# Lessons in Binder Design: A Nanobody Against an Anti-Sigma Factor Antagonist

The target is an anti-sigma factor antagonist from Mycobacteriaceae, and the binder is a nanobody; residue numbers simply count along each chain as shown.

Target sequence: MDQRPPFPIVVGGRNNDCVISQEAIGRVVVVSVAGVLDMLTSPQLEAGIAEALQKGPSAVIIDLTDVNFLASAGMSALLAARDQVGPAIRFAVVADSPATSRPLTLVGLADVIGLHRTVSDARAAVEE

Starting nanobody sequence: EVQLVESGGGLVQAGGSLRLSCVASGITVEDSVLAWYRQPPGNERDWVATIYRRYIGYADSVKGRFTVSRDNAKNTLYLQMNSLEPEDTATYYCWDLESEIWGQGTLVTVSS

Every structure and every verdict on binding below was computed from a modelled interface, not measured at the bench.

## CDR2 Beside Val107: Position 50

The first design carried Thr50Ser, in CDR2. According to the structural model, the substitution sharply decreased binding to the target, so the starting sequence remained the running best. Thr50 had hydrogen-bonded through its side chain to the backbone of the target's Val107. With Ser50, the model no longer placed the interface with confidence, and that contact could not be relied on. Serine keeps threonine's hydroxyl but lacks its methyl group, so the lost methyl may have mattered here.

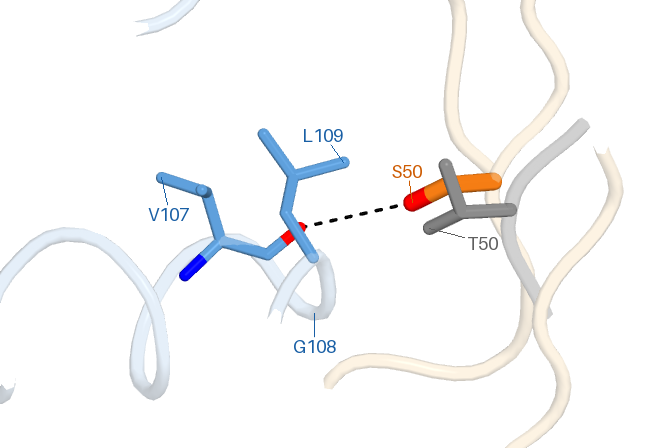
Close-up of Thr50Ser, with the old side chain in gray, the new one in orange and the target's Val107, Gly108 and Leu109 in blue. Dashes in these pictures mark polar contacts in a single prediction; the text goes by what most predictions agree on, which may be fewer bonds.

## CDR3 Beside Ala73: Position 98

The next design carried Glu98Leu, in CDR3. Relative to the running best, the substitution was likely beneficial for binding the target, and it was carried forward. Glu98 had made only faint contact with the target's Met39, Ser72 and Ser76. Leu98 instead packed against the target's Ala73. A plausible reading is that an apolar side chain suits this small apolar neighbor better than a charged one does.

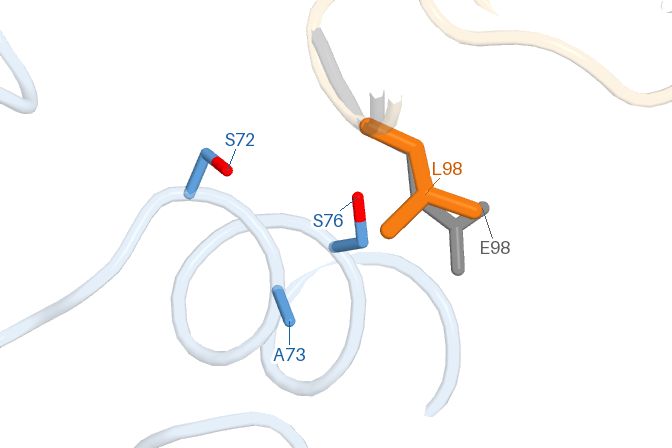
Close-up of Glu98Leu, with the old binder laid onto the new pose and the target's Ser72, Ala73 and Ser76 shown.

The same position was then changed again, by Leu98Tyr. With this substitution in the binder, predicted binding to the target went down by a wide margin, and Leu98 was kept. The contacts alone do not explain the result: Tyr98 still packed on the target's Ala73 and added Met39, while the binder's Tyr55 gained a hydrogen bond to the backbone of Arg82. Tyrosine is larger than leucine and carries a polar hydroxyl, and either feature may have carried a cost that the contacts do not show.

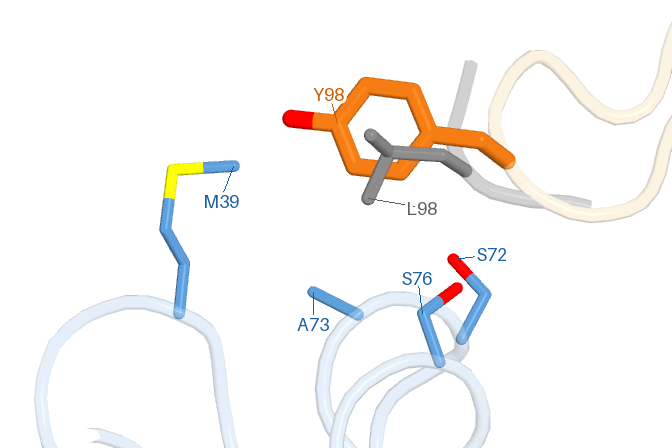
Close-up of Leu98Tyr beside the target's Met39, Ser72, Ala73 and Ser76.

## CDR2 Beside Leu79 and Arg82: Positions 52 and 55

Attention now moves back to CDR2, where the next design carried Tyr52Lys. With this substitution, the binder's engagement with the target was likely to be severely impaired, and the running best stood. Tyr52 had packed its aromatic ring on the target's Leu79. With Lys52, no dependable placement of the interface emerged. Lysine is flexible and charged, which probably makes it a poor substitute for a ring against an apolar leucine.

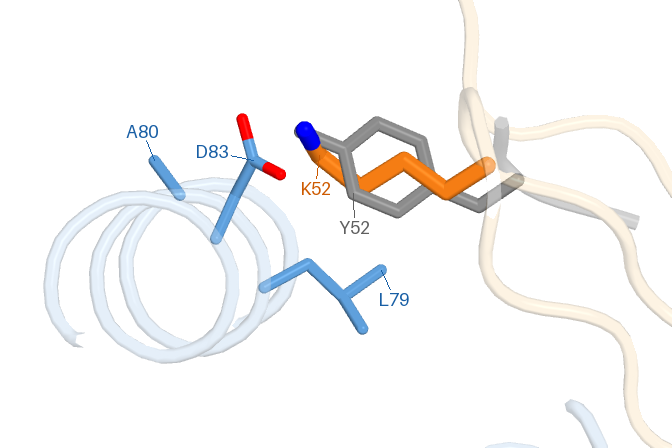
Close-up of Tyr52Lys beside the target's Leu79, Ala80 and Asp83.

Two substitutions came together in the following design: Ser32Ala in CDR1 and Tyr55Trp in CDR2. According to the structural model, the pair left binding to the target essentially unaffected, and it was not adopted. Position 32 had no steady contact with the target before or after. At position 55, tyrosine and tryptophan alike packed on the target's Arg82 and Val112. One aromatic residue replaced another and the contacts were preserved, which fits the even result, although neither substitution was tested alone.

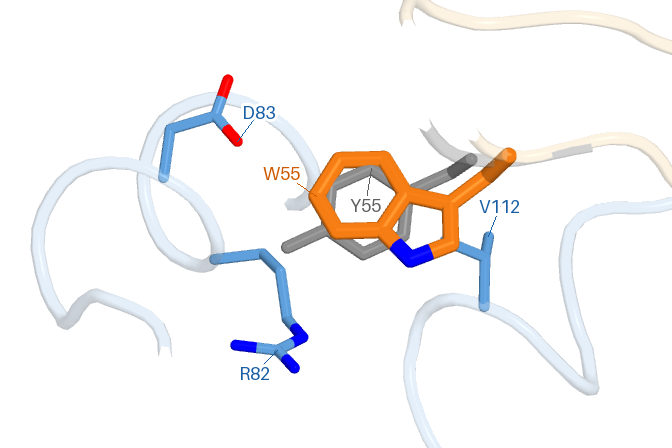
Close-up of Tyr55Trp, from the design that also carried Ser32Ala, beside the target's Arg82, Asp83 and Val112.

Position 52 came up again with Tyr52His. Relative to the running best, this substitution was likely detrimental to binding the target, though less drastically than lysine had been, and Tyr52 stayed. His52 still packed on the target's Leu79, as Tyr52 had. Histidine is aromatic too, but its ring is smaller and more polar, so it may simply be a weaker partner for leucine.

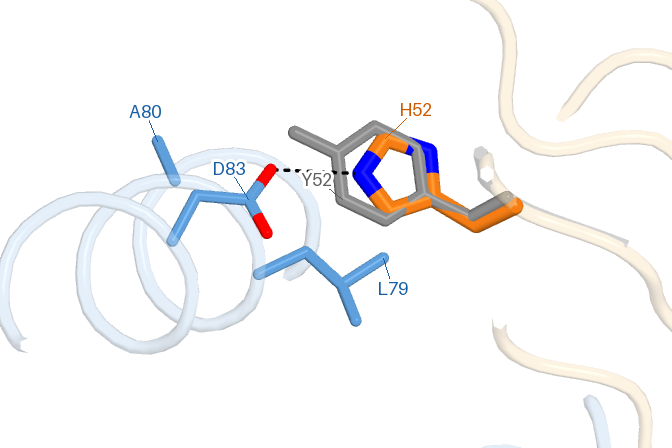
Close-up of Tyr52His beside the target's Leu79, Ala80 and Asp83.

## CDR3 Beside Ser72 and Met75: Position 97

The next design carried Leu97Trp, in CDR3. With this substitution made, predicted binding to the target went down steeply, and Leu97 was retained. In the running best, Leu97 had packed on the target's Ser72, Met75 and Ser76. With Trp97, the model could not settle on a trustworthy interface. Tryptophan is apolar like leucine but much bulkier, so size is the likelier source of the trouble.

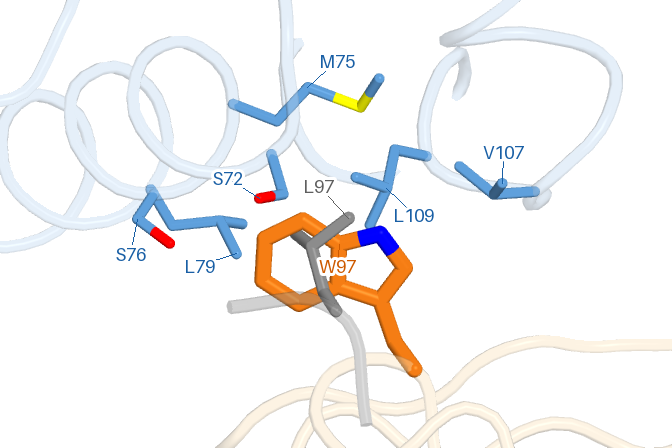
Close-up of Leu97Trp beside the target's Ser72, Met75, Ser76, Leu79, Val107 and Leu109.

## CDR2 and CDR3 Across the Helical Face

Another paired design combined Arg53Lys and Tyr55Phe, both in CDR2. With the two in place, the binder's engagement with the target was likely to be enhanced, and both were carried forward. Lys53 kept the salt bridge that Arg53 had formed with the target's Asp83. Phe55 kept the packing on Arg82 and Val112 and added Asp83. The binder's Arg54 now lay close to the target's Arg82, a pairing of like charges that would not be expected to help. Because the substitutions came together, the gain cannot be assigned to either one.

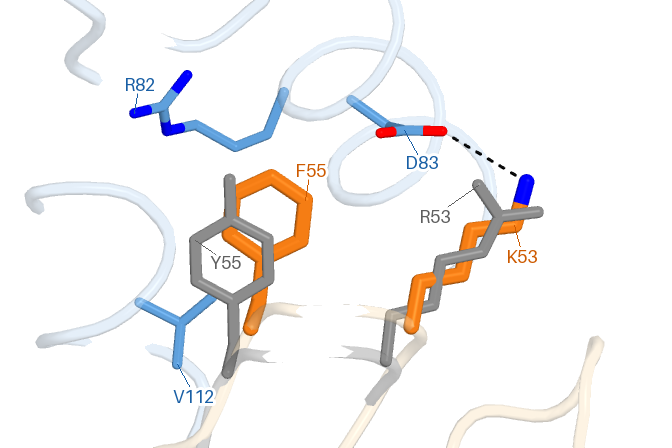
Close-up of Arg53Lys and Tyr55Phe beside the target's Arg82, Asp83 and Val112.

An acid was placed at position 52 next, by Tyr52Asp. According to the structural model, it strongly decreased binding to the target, and the running best was unchanged. Asp52 gave up the packing on the target's Leu79 and formed a salt bridge with Arg82 instead, while the binder's Phe55 lost its contact with Asp83. The new charge pairing apparently did not make up for the missing aromatic ring.

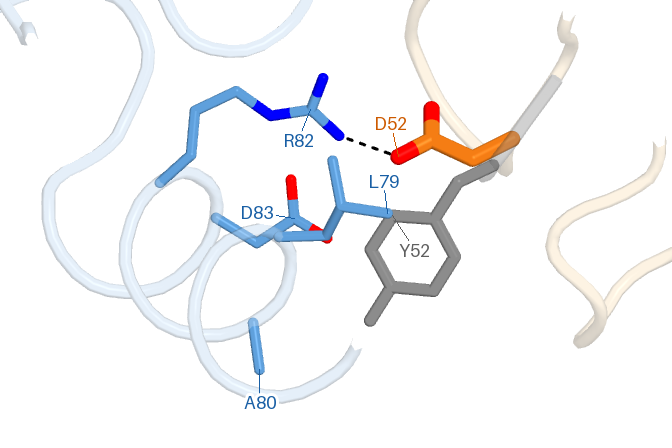
Close-up of Tyr52Asp beside the target's Leu79, Ala80, Arg82 and Asp83.

In CDR3, Leu98Glu restored the starting residue in the improved background. Relative to the running best, it was likely detrimental to binding the target, and Leu98 remained. The packing on the target's Ala73 disappeared, leaving Glu98 with only faint contact with Ser72 and Ser76. This mirrors the earlier Glu98Leu comparison and supports the same inference, that an apolar side chain is preferred over a charged one here.

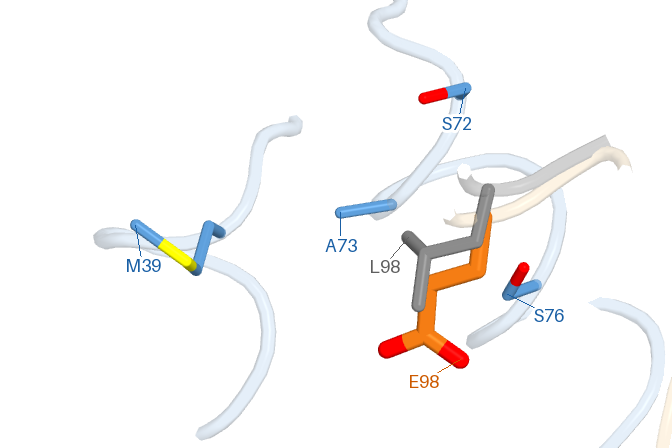
Close-up of Leu98Glu beside the target's Met39, Ser72, Ala73 and Ser76.

The following design carried Tyr52Met. With this substitution in CDR2, predicted binding to the target went down markedly, and Tyr52 was kept. The tyrosine's packing on the target's Leu79 gave way to an interface the model could not place with confidence. Methionine is apolar but has no ring, which suggests that greasiness alone is not enough at this position.

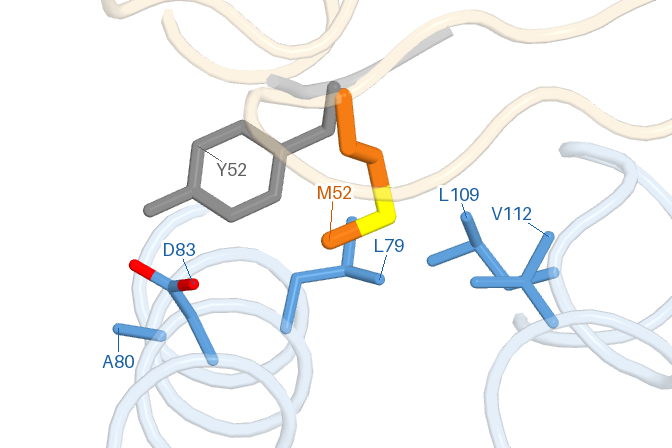
Close-up of Tyr52Met, laid onto the earlier design's pose, with the target's Leu79, Ala80, Asp83, Leu109 and Val112 shown.

## CDR2 Facing Arg82 and Asp83

Lys53Thr came next. With it, the binder's engagement with the target was likely to be badly impaired, so Lys53 stayed. Lys53 had formed a salt bridge with the target's Asp83, whereas Thr53 scarcely reached that residue. Threonine is shorter and uncharged, and the loss of a positive charge opposite an acid is the most natural explanation.

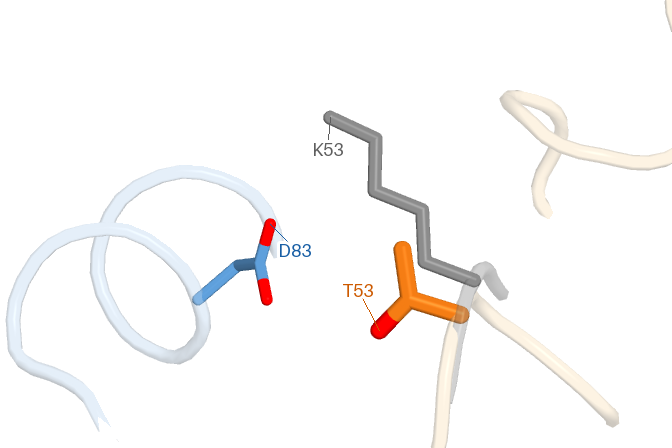
Close-up of Lys53Thr beside the target's Asp83.

Tyr52Phe then removed only a hydroxyl group. According to the structural model, it decreased binding to the target, and the running best held. Phe52 kept the packing on the target's Leu79 and even added Ala80, so the listed contacts do not account for the decline. Since the hydroxyl is the only chemical difference, it probably contributed something the contacts did not capture.

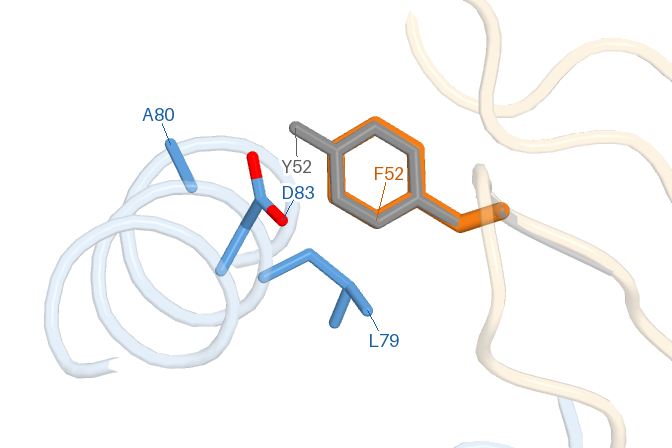
Close-up of Tyr52Phe, with the old binder laid onto the new pose and the target's Leu79, Ala80 and Asp83 shown.

At position 55, the next design carried Phe55Leu. Relative to the running best, it was likely neutral for binding the target, and Phe55 was kept. Leu55 packed on the same target residues, Arg82, Asp83 and Val112, though the binder's Lys53 lost its salt bridge with Asp83. Leucine is apolar like phenylalanine, so an aromatic ring does not seem essential here.

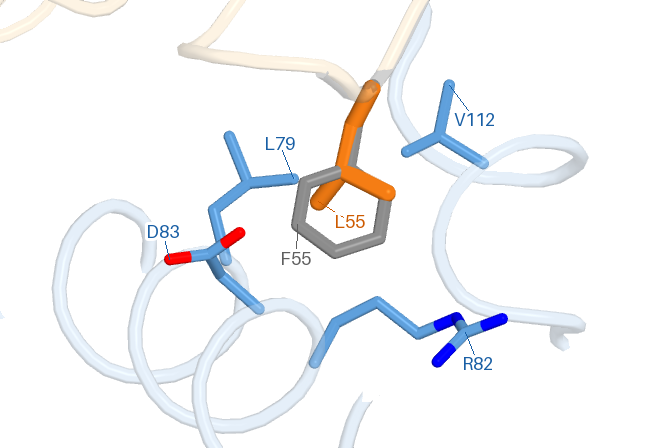
Close-up of Phe55Leu, with the old binder laid onto the new pose and the target's Leu79, Arg82, Asp83 and Val112 shown.

Phe55Asp put an acid at the same position. With this substitution made, predicted binding to the target went up, and Asp55 was carried forward. Asp55 formed a salt bridge with the target's Arg82 and still packed on Val112. The pose shifted as well: Thr50 now packed on the target's Gly108, and Tyr52 gained a hydrogen bond to Asp83. Arg54 lost both its salt bridge with Asp83 and its unfavorable closeness to Arg82, and Leu97 lost its packing on Ser76. Opposite charges offer a reasonable explanation, but the shift makes it hard to separate their effect from the rest.

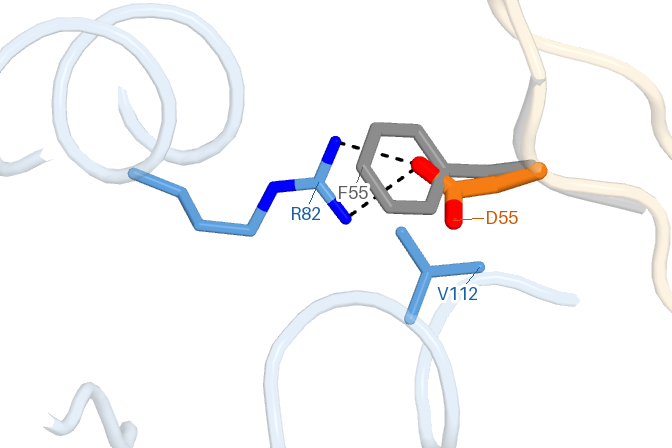
Close-up of Phe55Asp, with the old binder laid onto the new pose and the target's Arg82 and Val112 shown.

Tyr52Ser followed in this new background. With it, the binder's engagement with the target was likely to be greatly impaired, and Tyr52 was retained. Tyr52 had packed on the target's Leu79 and Asp83 and hydrogen-bonded to Asp83; Ser52 only grazed Leu79. The salt bridge to Asp83 passed from Lys53 to Arg54. Serine is small and has no ring, so it probably could not replace the lost packing.

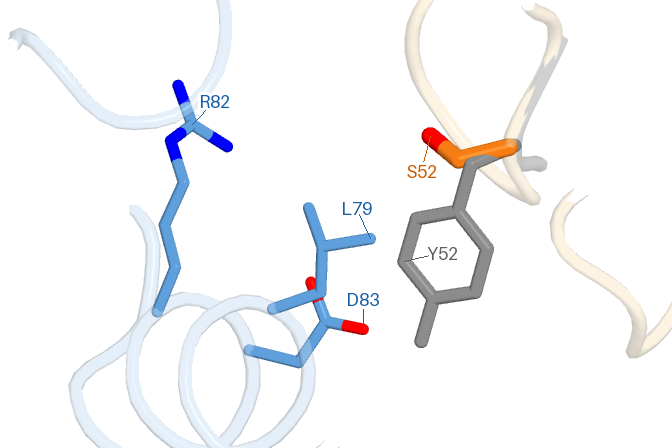
Close-up of Tyr52Ser beside the target's Leu79, Arg82 and Asp83.

## The Best Design

The overall best was therefore the design carrying Glu98Leu, Arg53Lys and Tyr55Asp relative to the start. Its binding was predicted to be far better than that of the starting nanobody, and its interface was modelled with confidence.

Final nanobody sequence: EVQLVESGGGLVQAGGSLRLSCVASGITVEDSVLAWYRQPPGNERDWVATIYKRDIGYADSVKGRFTVSRDNAKNTLYLQMNSLEPEDTATYYCWDLLSEIWGQGTLVTVSS

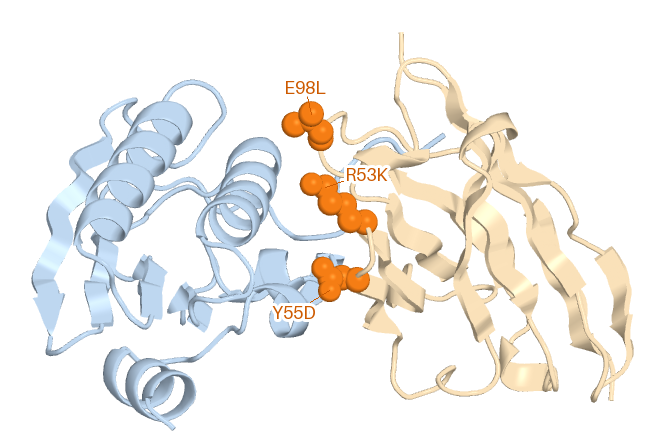
The whole final complex, with the target in pale blue, the binder in pale orange and the side chains that differ from the start as orange spheres.

## What This Target Wants From a Binder

The predictions favor a binder that combines aromatic and apolar packing with well-placed charges. Position 52 is the clearest case. Tyrosine beside the target's Leu79 and Asp83 outperformed every replacement tried: histidine and phenylalanine, which keep a ring, were predicted to cost less than lysine, aspartate, methionine or serine.

Beside Asp83, position 53 favors a positive charge. Lysine served well and threonine did not, while the choice of lysine over arginine was never tested alone. Position 55, near Arg82 and Val112, is more tolerant. Aromatic residues and leucine were all workable, but aspartate, which can pair with Arg82, was favored most. A salt bridge to Arg82 is not enough wherever it is placed, since aspartate at position 52 was predicted to do badly.

In CDR3, the predictions favor leucine at position 98, against Ala73, over both glutamate and the larger tyrosine. They also favor leucine over bulky tryptophan at position 97, beside Ser72 and Met75. At position 50, threonine is worth keeping, since even the small step to serine was predicted to be costly.

Other contacts in the final model, such as Trp95 packing on the target's Pro6, Phe7 and Val107, were never varied, so their importance remains untested.